# Mutations in a minibinder against a DUF1330 domain-containing protein

## Sequences and binding site

Target, a DUF1330 domain-containing protein from Pseudomonadota (possibly a single domain of it): MSAYLIFVVHSAHDKALLQKYRDEAIPVVKSQGVKFFAGPVINAALENGPVDSSVVLEFPTVEDAQAWYKSPEYEPLKAMRQAAATSTTFIVESWPEGL

Starting binder, 72 residues: SLNLTPAEREIYNDFRAILKRAEPEATDQEVEDYWREFIAANPGVDPKELFRRLIKYLSRVIAERRAARAAQ

Predicted complex (target, then binder):
């Protein structure tokens, strides 16, 4: 069973700072062994926008995803994203075995 | 007062935006004090490397402030 931390960026009022966030966050995520599961390009916007980009990170457990989101290493990056853009962030578990 | 070149102004604006977002109770004087400490520690550093150091510095500052609050 896995957990997925999902970021949806709706819009950015500071596109330069959001780009700096993306450039700095990728090496941090990779150095921690966290898996980029999907994203970042919105290939189709289907309902109820706006949507600018979405990233899905995969973790072994919900607790691992929560600990990462609250980690000191991520905290300034979180603040950078939040200062630059409007986003929705949440965690879901994988489907139960057998679906 | 801060006498910043355009390049320094951009980095300062990012520094302030990040710190105030993570620590909304930080006063303007505290933000300036952190900025002066950060710049003094990084003379002549090119802007890309300086921004990476900014991230690590603010990670430490945020963690220290939160640890101090938890101890009260």

All structures and binding effects described here were predicted by computation, and none was measured.

The site lay on target helices, where nonpolar L17, P72, P76, L77, A79, M80 and A83 were accompanied by charged K20, E24 and E75 and polar Q82. Below, residues belong to the binder unless assigned to the target.

On binder helix 1, E10 and D14 formed salt bridges with target K20, I18 packed against target P76 and M80, and R21 lay across target A79, Q82 and A83. On helix 3, F51 and I55 also met target M80, S59 and I62 contacted target P76, and R66 paired with target E75. Each mutant was made from, and compared with, the baseline, meaning the best design up to that point.

## F51Q and I55M

After F51Q and I55M, the binder showed a large loss in predicted affinity. F51 had rested against target K20, E24 and M80, whereas glutamine only grazed target K20. M55 kept the isoleucine's contacts with target P76, L77 and M80. Lost nonpolar packing at position 51 was therefore the likelier cause, although the mutations were not separated. Neither was kept.

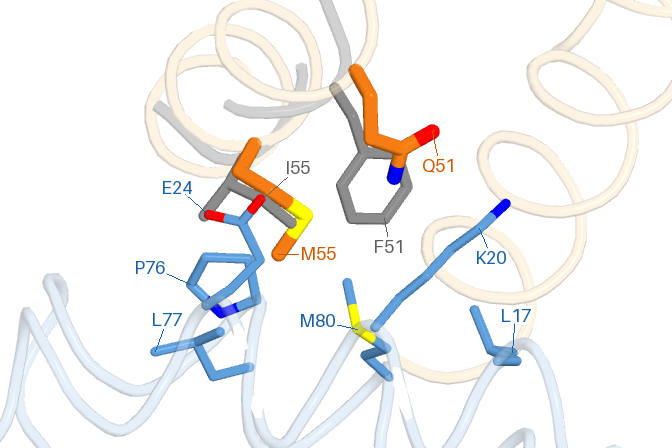
F51Q and I55M near target K20, E24, P76, L77 and M80, with old side chains in gray, new ones in orange and target residues in blue. Only one of the repeated predictions is pictured each time, with dashes for its possible hydrogen bonds; the discussion ignores those that don't recur across predictions.

## F15M

Under F15M, computed affinity moved upward, and this mutant became the baseline. Neither side chain at this helix 1 position made steady contact with the target, so contacts did not explain the gain. The more flexible methionine may have altered packing within the binder.

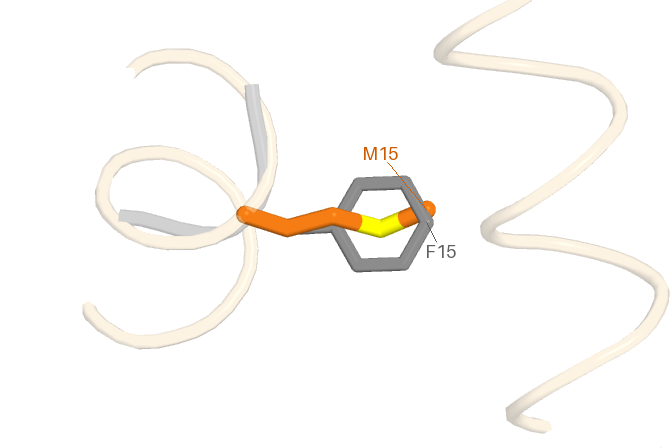
F15M, with no target residue close enough to be drawn.

## I18Y

Predicted binding deteriorated sharply after I18Y, and the mutation was discarded. Isoleucine had fitted against target P76 and M80, but the mutant could not be placed reliably on the target. A larger ring with a polar hydroxyl may have been a poor match for this nonpolar patch.

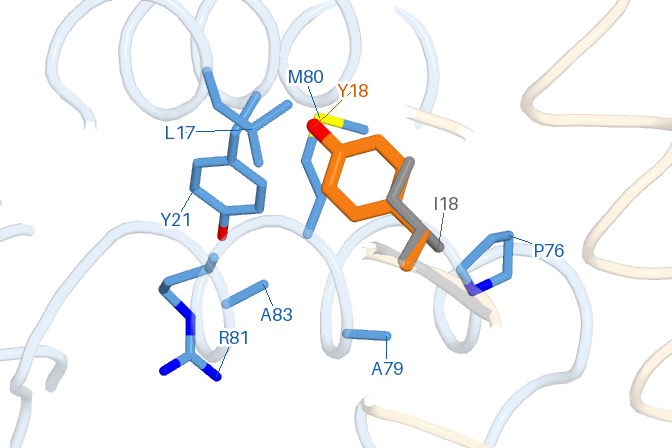
I18Y laid onto the earlier design's pose, near target P76, A79 and M80.

## A17L and R21H

With A17L and R21H in helix 1, the binder was predicted to bind worse, and the baseline stood. Leucine packed against target L17 and A83, which alanine had only brushed. Histidine preserved the arginine's contacts, including a hydrogen bond to target Q82. Elsewhere, A63 reached target P72, but binder D14 drew away from target D14 and L17, and I55 lost target M80. Added bulk may have shifted the binder, though neither mutation could be blamed alone.

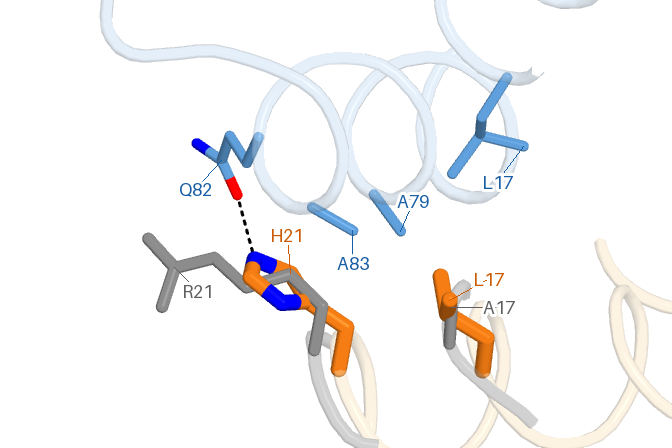
A17L and R21H beside target L17, A79, Q82 and A83.

## D14T, R21Y and F51L

After D14T, R21Y and F51L, modelled affinity was about level with the baseline. Threonine gave up the salt bridge to target K20 but also removed a like-charge approach to target D14. Y21 kept the arginine's packing without its hydrogen bond, and L51 held target K20 and E24 but not M80. E10, I18 and I55 gained packing, so gains and losses may have cancelled. The set was not adopted.

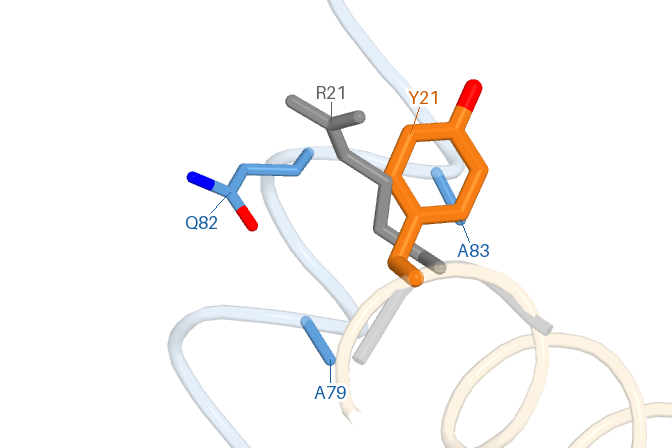
R21Y beside target A79, Q82 and A83.

## I18L and A22G

Under I18L and A22G, predicted affinity fell steeply, and both were dropped. I18 had contacted target P76 and M80, while A22 had skimmed target A79; the mutant had no dependable binding orientation. Leucine branches differently from isoleucine, and glycine tends to destabilize helices, so either could have disturbed helix 1.

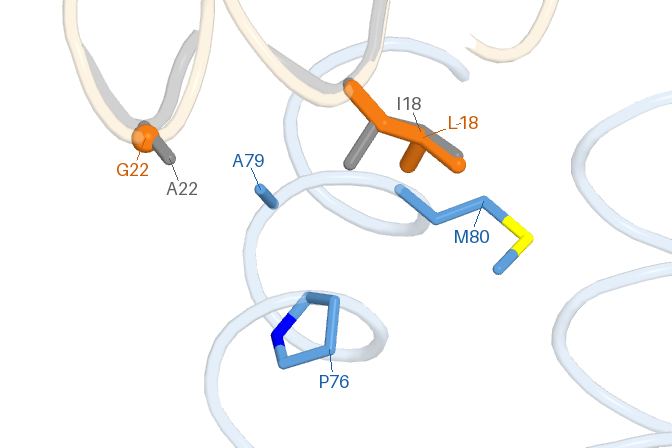
I18L and A22G laid onto the earlier design's pose, near target P76, A79 and M80.

## R21V and S59A

Computed binding improved after R21V and S59A, and both joined F15M in the baseline. Valine still covered target A79, Q82 and A83, without the hydrogen bond to target Q82. Alanine stayed against target P76 but lacked the serine's hydrogen bond to the backbone of target P72. These bonds thus appeared dispensable, perhaps because they scarcely repaid the cost of removing polar groups from water. Neither mutation was tested alone.

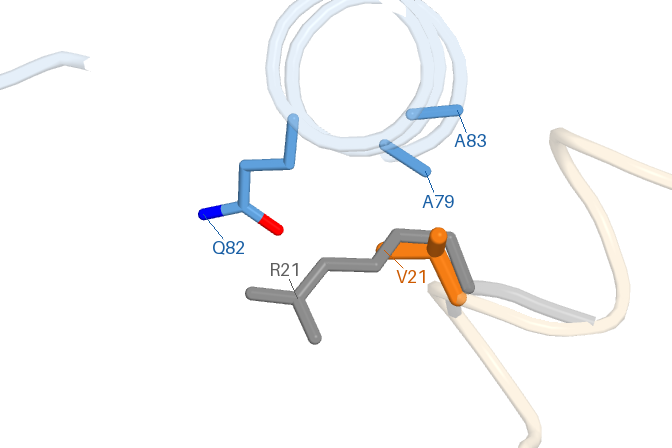
R21V beside target A79, Q82 and A83.

## I55N

With I55N in place, the binder was expected to bind far worse, and isoleucine was retained. From helix 3, I55 had engaged target P76, L77 and M80, whereas the mutant yielded no trustworthy complex. Asparagine is similar in size, but its amide would probably find no hydrogen-bond partner among these nonpolar side chains.

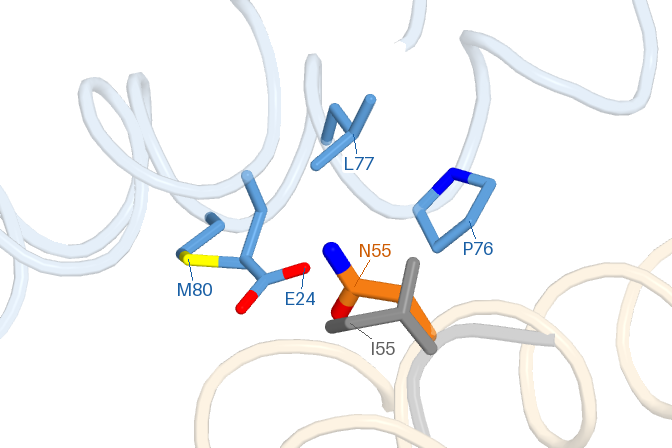
I55N laid onto the earlier design's pose, near target E24, P76, L77 and M80.

## Y12F

After Y12F, the binder showed approximate parity with the baseline in predicted affinity. Neither ring at this helix 1 position consistently touched the target, which suggested that the hydroxyl mattered little to the interface. The mutation was not carried forward.

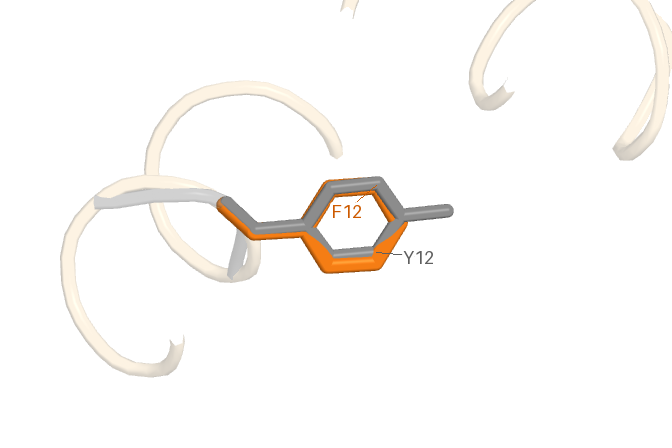
Y12F, with no target residue near enough to appear.

## D46G, F51L and R52S

Under D46G, F51L and R52S, modelled affinity rose, and all three entered the baseline. On helix 3, L51 maintained the phenylalanine's contacts with target K20, E24 and M80, and S52 hydrogen-bonded to target E24, where arginine had only packed. I55 also reached target E24, and binder D14 no longer approached the like charge of target D14. Loop position 46 had no steady target contact before or after. The new hydrogen bond plausibly helped, but no single mutation could be credited.

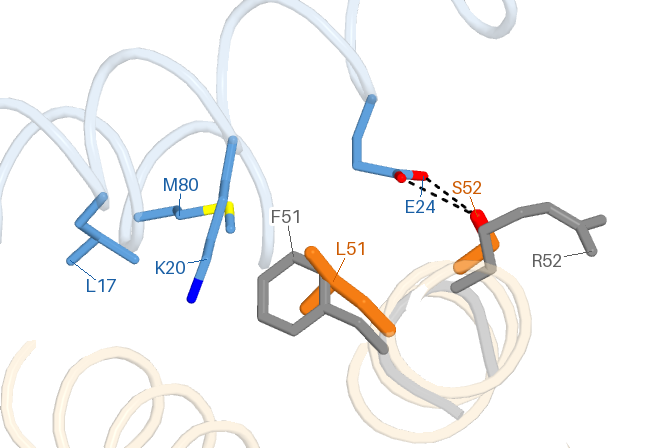
F51L and R52S near target L17, K20, E24 and M80.

## D14W and I18W

Predicted binding deteriorated greatly after D14W and I18W, and the pair was rejected. D14 had contacted target L17 and K20, and I18 target P76 and M80, but the mutant's placement was too uncertain to assign new contacts. Two tryptophans on the same face of helix 1 may have crowded the interface, consistent with the result for I18Y.

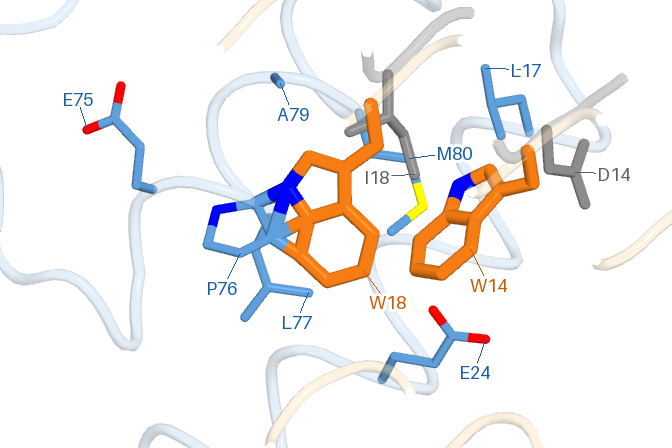
D14W and I18W with target L17, P76, A79 and M80.

## A22D, K48M and L51N

With A22D, K48M and L51N, the binder was computed to bind much worse, leaving the baseline unchanged. No reliable bound arrangement emerged. A22 and helix 3 residue K48 had made only glancing contact with target A79 and E24, respectively, while L51 had packed against target K20, E24 and M80. An amide at position 51 again accompanied a large loss, although the other mutations may have contributed.

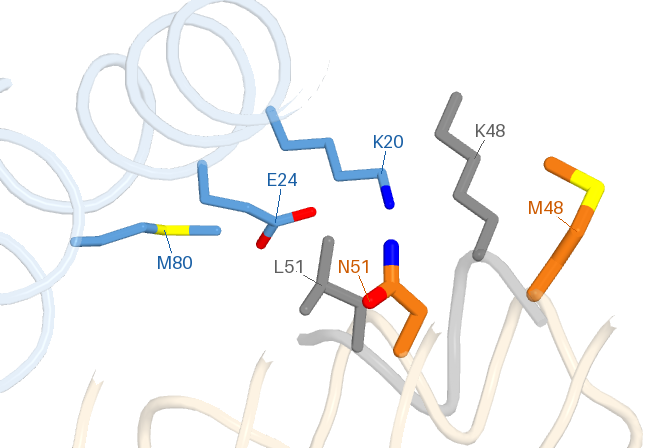
L51N and K48M laid onto the earlier design's pose, near target K20, E24 and M80.

## D14V

After D14V, predicted affinity roughly matched the baseline, which was retained. Valine lost the salt bridge to target K20, kept target L17 and added target M80. E10 gained packing against target K20 and I18 against target A79, while I55 lost target M80. Nonpolar contact apparently compensated for the missing charge pair.

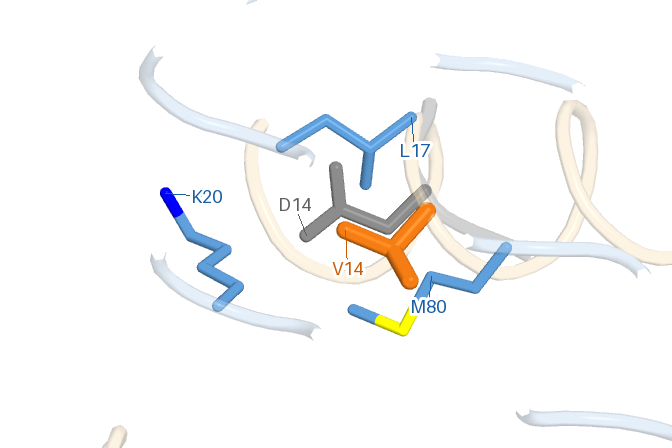
D14V beside target L17, K20 and M80.

## I18E and S52A

Under I18E and S52A, computed affinity dropped far below the baseline, and neither was kept. The mutant could not be positioned with confidence. In the earlier orientation, glutamate would bring a charge against nonpolar target P76 and M80, and alanine could not reproduce the serine's hydrogen bond to target E24. Either change could have been costly.

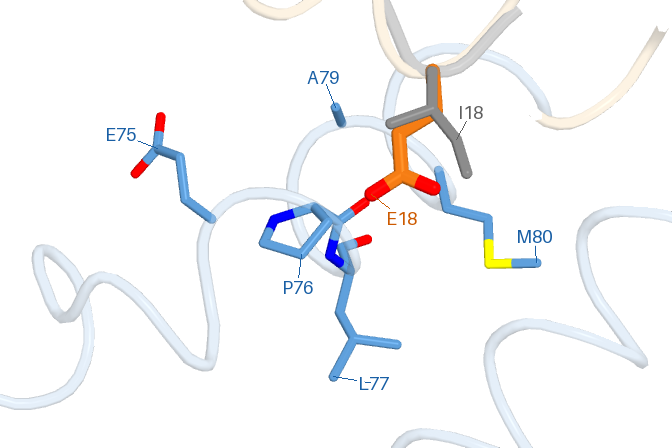
I18E laid onto the earlier design's pose, near target E75, P76, A79 and M80.

## A22W

Modelled binding became much weaker after A22W, so alanine stayed. Alanine had lightly touched target A79, and tryptophan merely grazed target E75. Meanwhile, I18 and I62 lost target P76, L51 lost target M80, and binder D14 again approached target D14. The bulky ring seemed to displace the binder from the nonpolar patch while adding little itself.

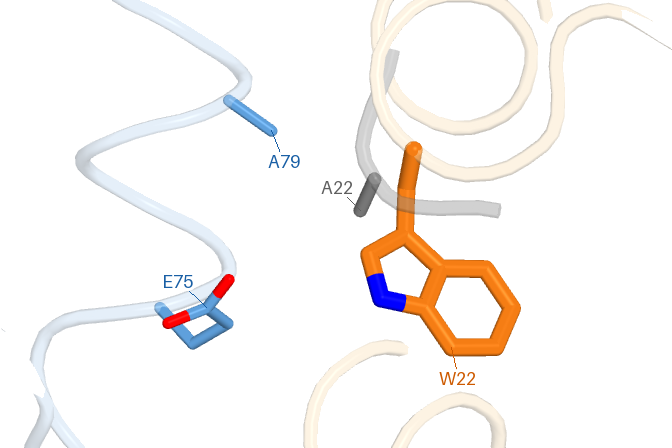
A22W near target E75 and A79.

## L58Y

With L58Y in helix 3, the binder was predicted to bind far worse, and the mutation was set aside. Tyrosine packed against target P76, which leucine had scarcely reached, but I18 and I62 lost that proline. L51 also lost target E24, and binder D14 neared target D14. I62 and A63 gained target P72, suggesting that the ring made its own contact by pushing the interface out of register.

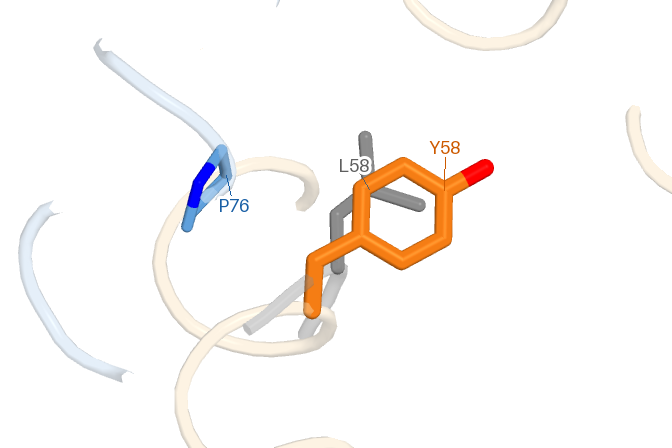
L58Y beside target P76.

## V21Q

After V21Q, expected affinity was comparable to the baseline, and valine remained. Glutamine contacted target A79, Q82 and A83 just as valine had. This position apparently tolerated a polar side chain when the packing was preserved.

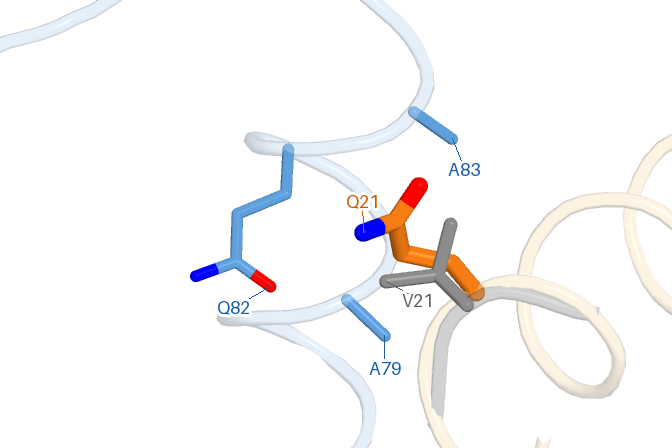
V21Q beside target A79, Q82 and A83.

## Final design

The best design came from the D46G, F51L and R52S mutant and also carried F15M, R21V and S59A. It was predicted to bind far better than the starting binder, and its interface was modelled with confidence.

Final sequence: SLNLTPAEREIYNDMRAILKVAEPEATDQEVEDYWREFIAANPGVGPKELLSRLIKYLARVIAERRAARAAQ

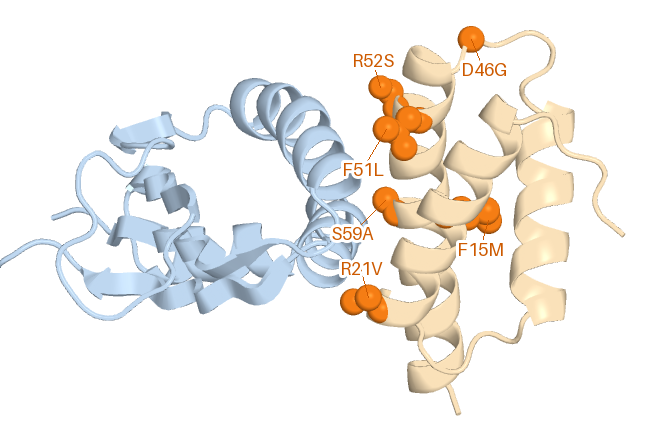
The final complex, with the target in pale blue, the binder in pale orange and side chains that differ from the start as orange spheres.

## What this target wants from a binder

The predictions favored medium-sized nonpolar side chains over target P76, L77 and M80, supplied by I18, L51 and I55 and supported by A59 and I62. Isoleucine was preferred at position 18, where every mutant fared far worse, although only tyrosine was tested alone. Position 51 accommodated leucine or phenylalanine.

Around this patch, the favored design paired E10 and D14 with target K20, S52 with target E24, and R66 with target E75. Position 14 also accepted valine, and position 21 took valine or glutamine against target A79, Q82 and A83. Methionine was favored over phenylalanine at position 15, for reasons the contacts did not reveal.

The predictions argued against asparagine at position 55 and bulky aromatic rings at positions 18, 22 and 58. Less directly, through combined mutations, they also disfavored amides at position 51 and a negative charge at position 18. Overall, they favored preserving the existing fit around target P76 and M80 over adding contacts with larger side chains.